Engineer: The target is a bacterial thymidylate kinase. The site runs along its N-terminal strands and loops and onto a neighbouring strand and helices, and the design is a 78-residue minibinder.

Target: MLLLKVLTCLLYGNIKLKTAVEYKGGSKQMQRGKFVTFEGVDGTGKTTQSRLLGQSLEAQGIKVLILREPGGTAISEKIRDILLDASQHNMTAETEVLLFEAARAQIVREVIRPALDLGTWVICDRFMDSTVAYQGYGRGLGLELIDQLNNFAVGGTKPDLTVLLQLPPESRAERLEKRHELEAADRLDGESEDFRSEVDRGFRALAAREPGRFSCIETQGTKEETAGLVLELVRRLLL

Starting binder: MVQMIILPDGKSAKVYVYFIEDGFVVGAKSATFDLLKPGITKTFIFDKNPDDYVEVEITSFNPDTGRIELDIDRVKKN

Predicted complex (target, then binder):
């Protein structure tokens, strides 16, 4: 029997607050919060859409936490610092994936699961699918191993909805024109294109494998238009 | 952000403190209070910046009405 008279307050700067709540006994089991993730390559608007969705849900009286990975706990923020610093060339792909998974295991147990159990919704900018796309497809690590690591890290706490934001496809003429100029500037650019292409293929493969969890949105319009499409997807979780 | 719930025993409260930067949670702390022993202050320190912390004290609990009074002090030294 769990009664939740949840006090929620935001504290900006130095504040002293005296407050009171009443706990009346009687129980209604709180409805578990929903877990929404945003996925996609950089530049698709994940951070903006996470914030806009959070604002829309708060306007409807839904309590929301907005997270990003890696990070979100004291331990996971330290892991984030290591990952960002190691982008200076010495980290192996195997170390990279294990650090992402360690940060994930921590935030799931310390923040995500407790929040969901309290009826608080969680919006996370990147989650388990980024590791499959980037470390699995992009880095070429074994997909079966990454799935096992993800299953261990998340411990059954999976997203209810994953919004995959995608850039519009390039036209054939645009790709041919780009390739012609790229051949002149050459090798470093080609490797970046190959990595990005593999990551994109990874996200598409994930969406095809789990069509009930993934919803794909092309980011052609304004951020407000995209936010409207996202909110429409989320309304199905409110029913 | 500070959230409080009452645990199933009706005699304990759990408080969660989330530290938010640029709209994202970057730290979380929790602690359990004994409602029958009011007046104990617990400090929730943001590990990334120890000069940023929240103190919470449950100052009274009336088990007949279920009223809980508490003080919440946020300190952030630049």
């Amino acid at each position: 029997m769990l009664l939740l008279k949840v006090l929620t307050c935001l504290l900006y700067g130095n504040i002293k607050l005296k407050t009171a709540v009443e706990y009346k006994g009687g129980s209604k089991q709180m409805q578990r919060g929903k877990f929404v993730t945003f996925e996609g390559v950089d530049g698709t608007g994940k951070t903006t859409q996470s914030r806009l969705l959070g604002q829309s849900l708060e306007a409807q009286g839904i309590k929301v936490l907005i997270l990003r990975e890696p990070g979100g706990t004291a331990i996971s923020e330290k892991i984030r610092d290591i990952l960002l610093d190691a982008s200076q060339h010495n980290m192996t792909a195997e170390t990279e994936v294990l650090l992402f998974e360690a940060a994930r295991a921590q935030i799931v147990r310390e923040v995500i699961r407790p929040a969901l159990d309290l009826g608080t919704w969680v919006i996370c900018d990147r989650f388990m699918d980024s590791t499959v796309a980037y470390q699995g497809y992009g880095r070429g690590l074994g997909l079966e191993l990454i799935d096992q690591l993800n299953n261990f890290a998340v411990g059954g706490t999976k997203p209810d909805l994953t919004v995959l934001l995608q850039l519009p496809p390039e036209s054939r003429a645009e790709r041919l024109e780009k390739r012609h100029e790229l051949e002149a500037a050459d090798r470093l650019d080609g490797e970046s294109e190959d990595f990005r292409s593999e990551v994109d293929r990874g996200f598409r493969a994930l969406a095809a494998r789990e069509p009930g969890r993934f919803s794909c949105i092309e980011t052609q319009g304004t951020k407000e238009e995209t936010a409207g499409l996202v909110l429409e997807l989320v309304r199905r979780l409110l029913l | 952000m500070v959230q409080m719930i009452i645990l199933p025993d009706g005699k304990s409260a759990k408080v969660y403190v989330y530290f938010i930067e640029d709209g994202f949670v970057v730290g979380a702390k929790s602690a359990t209070f004994d409602l029958l022993k009011p007046g104990i202050t617990k400090t929730f320190i943001f590990d990334k910046n120890p000069d940023d912390y929240v103190e919470v004290e449950i100052t009274s609990f009336n088990p007949d009405t279920g009223r809980i009074e508490l003080d919440i002090d946020r300190v952030k030294k630049n």

Analyst: Every structure and binding outcome here is computed, and none is measured.

Engineer: With the start as the reference, would you expect G27→L with T65→F to destabilise the complex?

Analyst: No, predicted stability stays about the same. In binder strand 3, glycine grazes target G72 and T73, whereas leucine rests against A74. Binder loop residue 65 stays peripheral, brushing target K24 instead of Y23. Contacts elsewhere are both gained and lost.

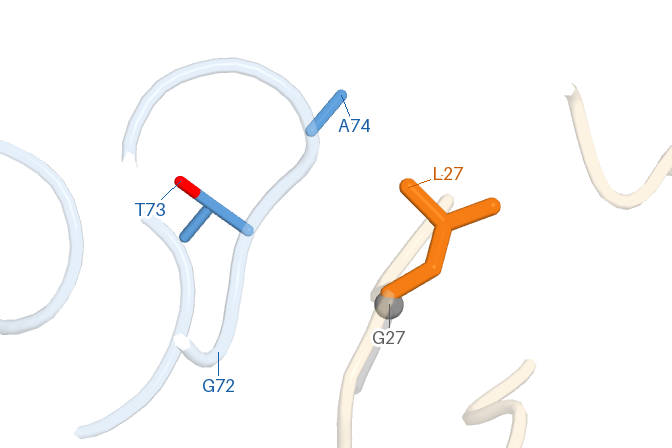
G27→L near target G72, T73 and A74, with the old side chain gray, the new orange and target residues blue. Throughout, dashed lines are the polar contacts of just the one model drawn; only those that persist from model to model count as bonds in the text.

Engineer: Does V75→H weaken or strengthen the binder's grip?

Analyst: Neither, the modelled grip is essentially unchanged. Both side chains only skim target N14 from strand 6, so there is probably little to gain or lose.

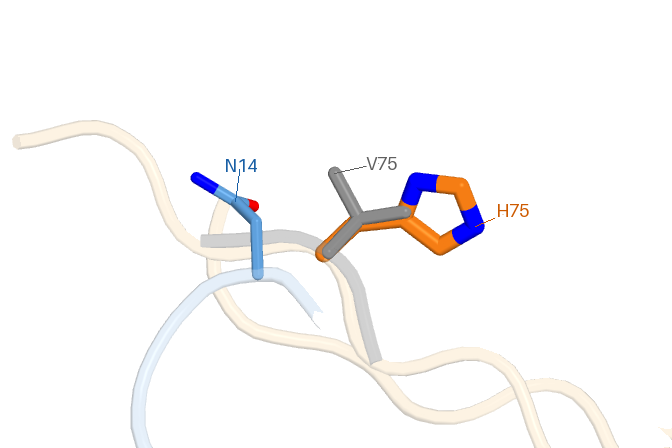
V75→H beside target N14.

Engineer: What does R74→Y do to affinity?

Analyst: Predicted affinity holds steady. This strand 6 residue gives up a hydrogen bond to the target's L11 backbone, but the ring lies against L11, Y12 and G13, perhaps compensating. Backbone pairing with target I15 survives.

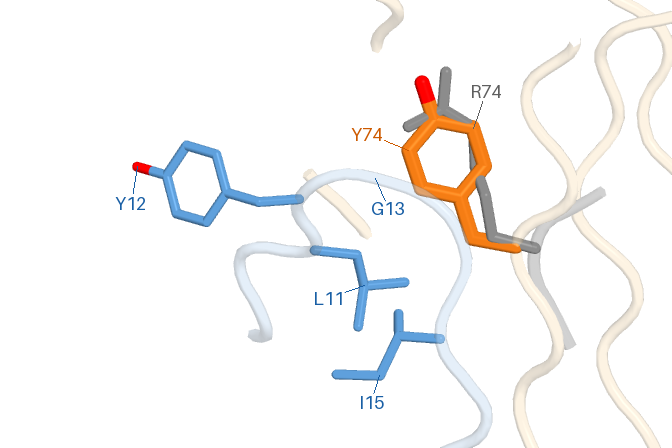
R74→Y with target L11, Y12, G13 and I15.

Engineer: Would G23→Y with T65→D destabilise the complex?

Analyst: Yes, a large destabilisation is predicted, and the binder has no reliable placement. Both loop positions originally make only glancing contact, 23 with target I66 and 65 with target Y23. Replacing glycine may strain a turn, or the new charge may be unwelcome, but the effects cannot be separated.

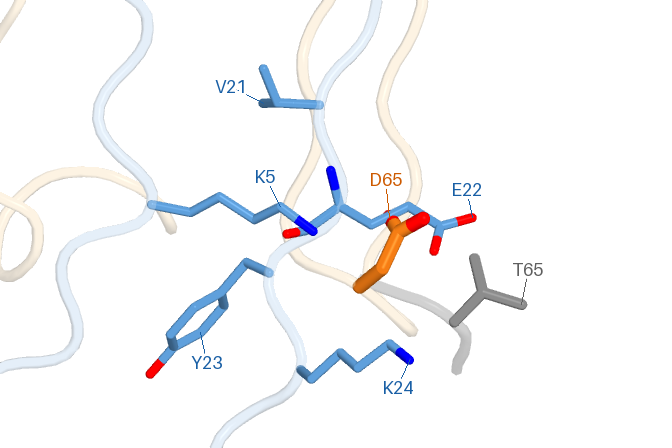
T65→D overlaid on the reference pose, near target E22, Y23 and K24.

Engineer: Does I68→K loosen or tighten the grip?

Analyst: Neither, in the prediction. This strand 6 residue loses side-chain contact with target V21 but keeps their backbone hydrogen bond, which may matter more.

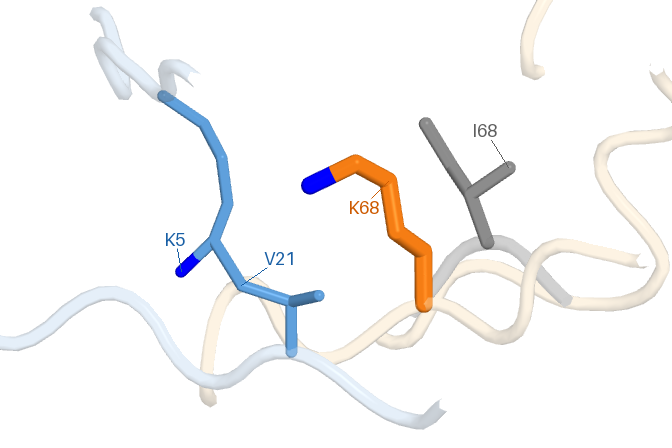
I68→K with target K5 and V21.

Engineer: How does G27→Q affect affinity?

Analyst: It sharply lowers predicted affinity. Glycine sits close to target G72 and T73, but with glutamine no dependable binding arrangement emerges. Size alone is a doubtful explanation, since leucine is tolerated here, albeit alongside T65→F.

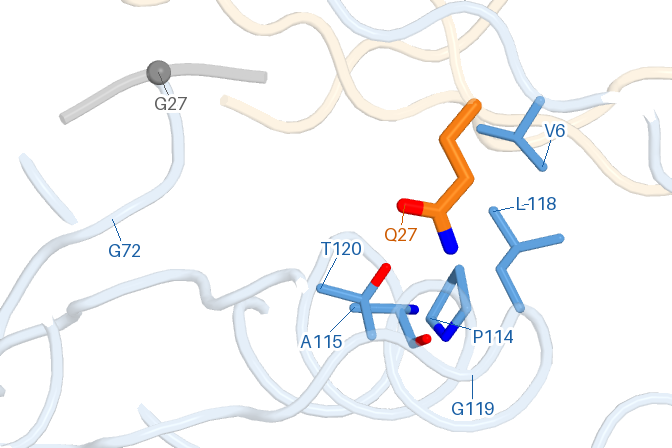
G27→Q overlaid on the reference pose, with target G72, P114, A115 and L118.

Engineer: Would you expect D47→I to destabilise the complex?

Analyst: No, computed stability is much the same. The loop residue loses contact with target A74, and binder K48 loses its salt bridge to target E77, suggesting that neither interaction is essential.

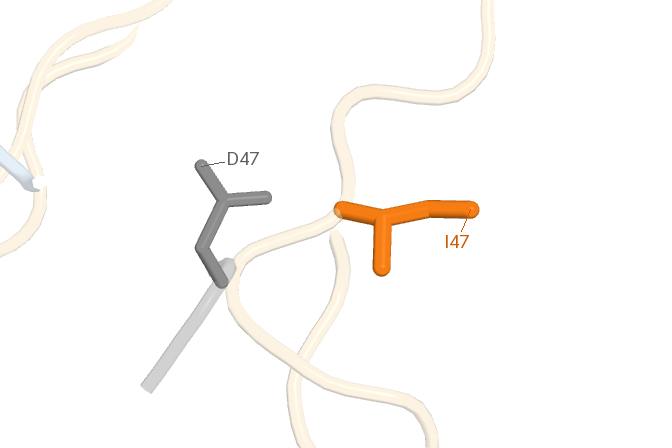
D47→I, with the earlier binder overlaid on the variant's pose.

Engineer: Does I6→M weaken or strengthen the grip?

Analyst: It strengthens the predicted grip, and this variant becomes the reference. Residue 6, in strand 1, still lies against target Y23 and now adds a backbone hydrogen bond to it, as does binder M4. Flexible, unbranched methionine may let the strand settle more comfortably against the tyrosine.

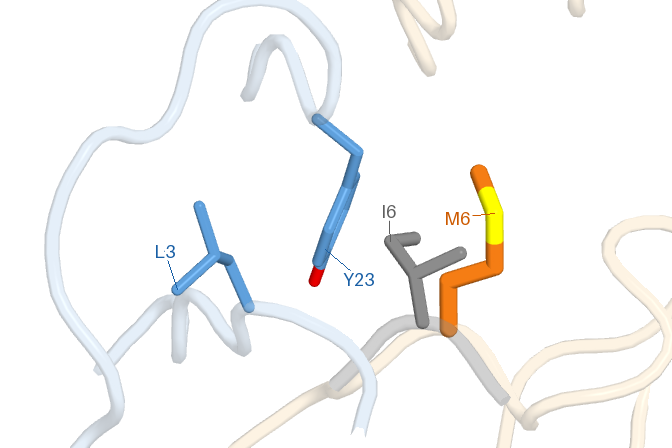
I6→M with target L3 and Y23.

Engineer: What does I5→K do to affinity?

Analyst: Nothing meaningful is predicted. Isoleucine in strand 1 touches target L4, V6 and L118, while lysine keeps only L118. Its long hydrocarbon stem may be an adequate substitute.

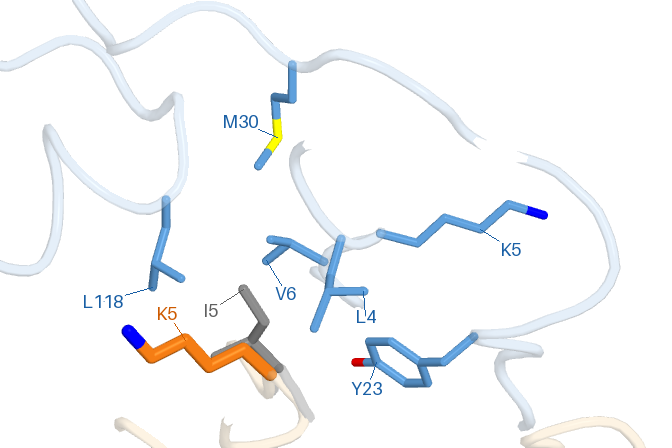
I5→K among target L4, V6 and L118.

Engineer: Is T65→Y likely to destabilise the complex?

Analyst: No, modelled stability is about level. In this reference, threonine contacts target E22 and pairs with the K24 backbone, whereas tyrosine merely brushes K24. A new salt bridge from binder R67 to target E22 may help offset that.

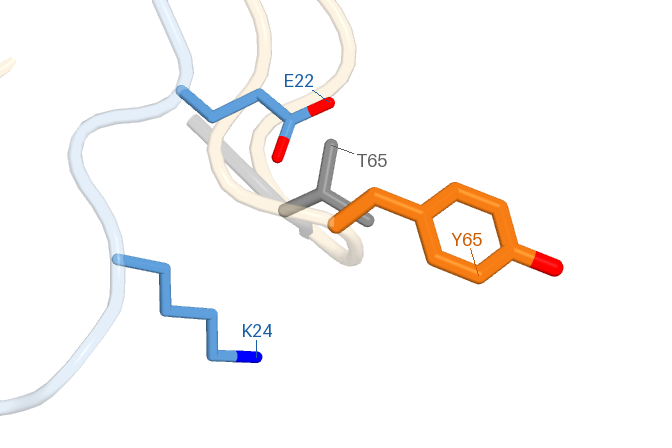
T65→Y beside target E22 and K24.

Engineer: Does G27→H loosen or tighten the grip?

Analyst: It loosens the predicted grip. Where glycine skims target G72, histidine reaches A74, and binder V25 loses its contact with target G72. Taken with glutamine and leucine, this suggests that bulky polar groups fit poorly here.

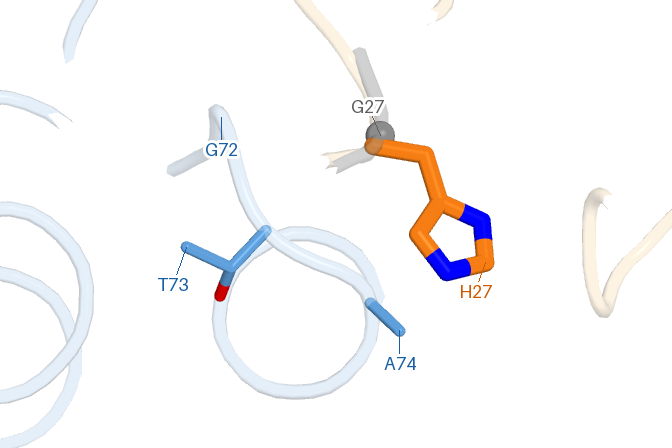
G27→H with target G72, T73 and A74.

Engineer: What do Y18→W and G66→L together do to affinity?

Analyst: They raise predicted affinity, and both enter the reference. Tryptophan in strand 2 keeps tyrosine's contacts with target L65 and V111 and extends to A115. Leucine in strand 6 retains backbone pairing with target Y23 while adding packing against Y23 and K24. Both plausibly bury more nonpolar surface, so neither gets sole credit.

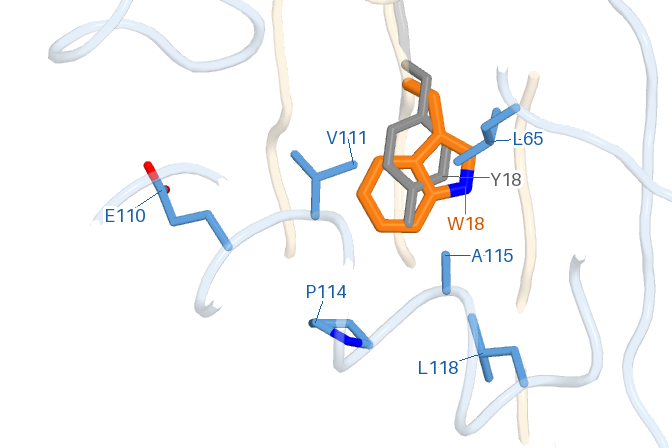
Y18→W with target L65, V111 and A115.

Engineer: Would W18→F destabilise that complex?

Analyst: No, stability is expected to stay about the same, and the reference keeps tryptophan. Phenylalanine covers the same target residues plus L118, so this hydrophobic patch seems to accept either ring.

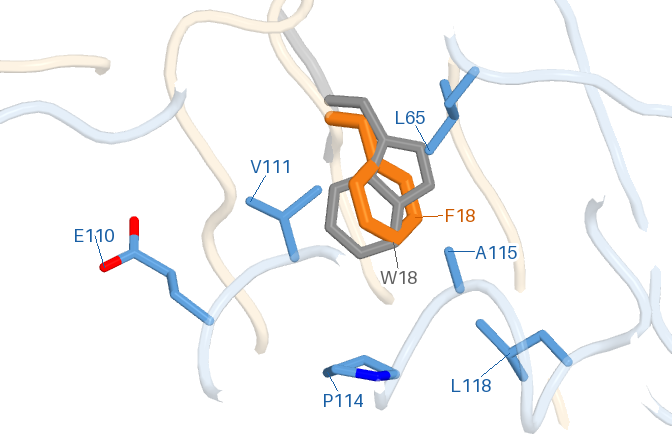
W18→F with target L65, V111, A115 and L118.

Engineer: Does A28→S weaken or strengthen the grip?

Analyst: It strengthens the modelled grip and joins the reference. Alanine in strand 3 scarcely reaches target G72, E110 and V111, whereas serine hydrogen-bonds to E110. Its hydroxyl probably gives the carboxylate a partner while adding little bulk.

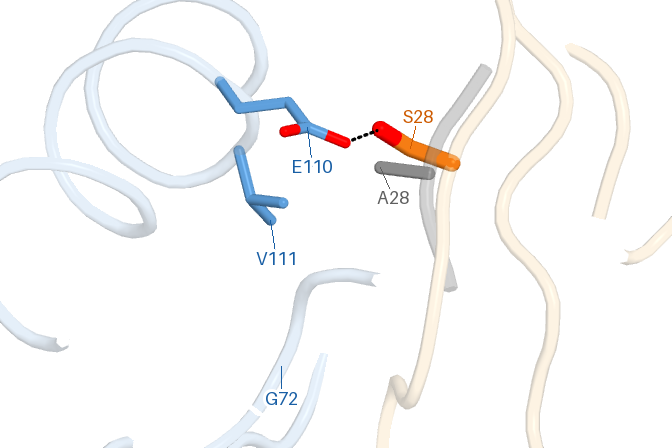
A28→S near target G72, E110 and V111.

Engineer: How does L70→T affect affinity?

Analyst: Computed affinity holds steady. Threonine in strand 6 loses leucine's packing with target L7 and T19 but preserves the backbone bond to T19. As at binder position 68, strand pairing may be enough.

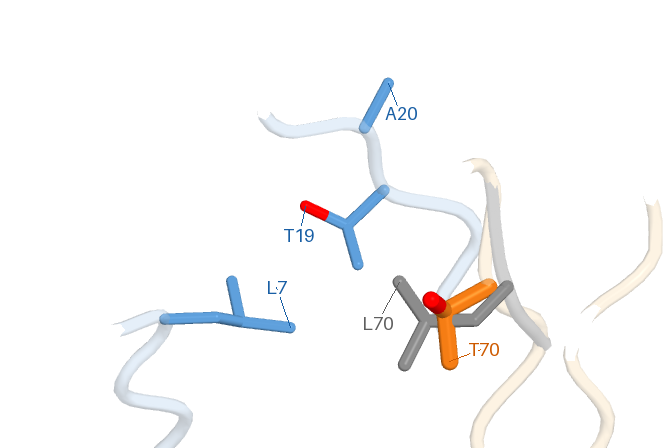
L70→T with target L7, T19 and A20.

Engineer: Would you expect M4→V with R74→Y to destabilise the complex?

Analyst: Yes, it is predicted to be less stable. Valine in strand 1 keeps methionine's contacts with target L7 and Y23, and tyrosine again trades a hydrogen bond for packing. Binder V2 loses contact with target L11, and binder M6 its hydrogen bond to target Y23. R74→Y alone is neutral in the starting design, so M4→V or the combination may be responsible, though valine's own contacts do not explain it.

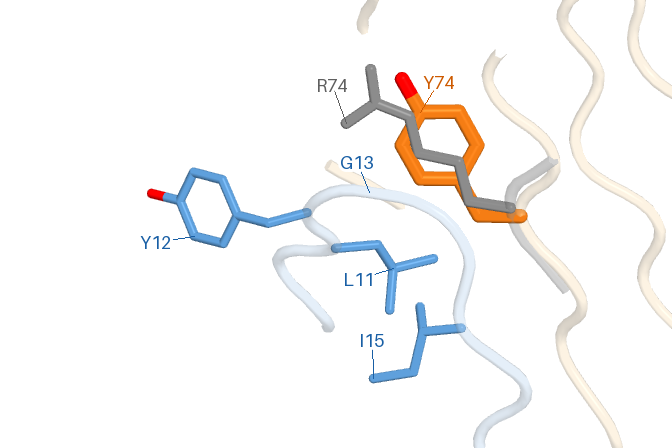
R74→Y, in the variant also carrying M4→V, with target L11, Y12, G13 and I15.

Engineer: Which design ranks best overall?

Analyst: The one carrying I6→M, Y18→W, A28→S and G66→L, which is predicted to bind far better than the start.

Its sequence: MVQMIMLPDGKSAKVYVWFIEDGFVVGSKSATFDLLKPGITKTFIFDKNPDDYVEVEITSFNPDTLRIELDIDRVKKN

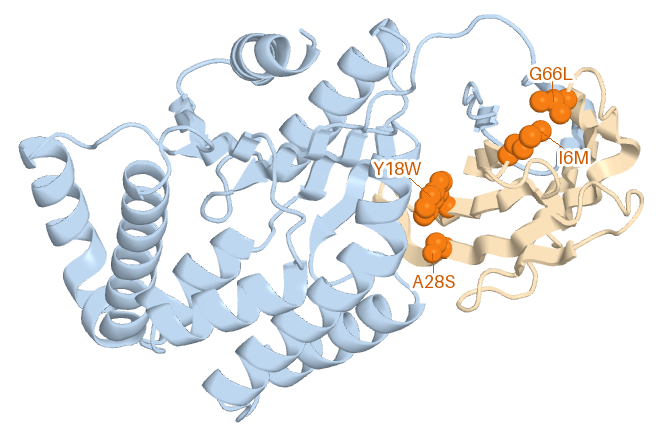
The whole complex, with the target pale blue, the binder pale orange and side chains that differ from the start as orange spheres.

Engineer: What does this target want from a binder?

Analyst: The predictions favor backbone pairing: binder strand 1 with target L7 and C9, strand 6 with alternate target residues from I15 to Y23, and binder V25 with target I66. Nonpolar packing surrounds this, including binder F24 against target I66 and L67, and binder I72 against target L11 and L17, though no variant tests those side chains.

On the binder, they favor methionine at 6 against target Y23 and a small hydrogen-bond donor at 28 for target E110. They also favor tryptophan or phenylalanine at 18, over target L65, V111 and A115, together with leucine at 66. Binder positions 5, 47, 68, 70 and 75 tolerate the mutations tried, without predicted gain. The predictions argue for keeping glycine at 27 rather than a bulky polar residue, and for avoiding G23→Y with T65→D and M4→V with R74→Y.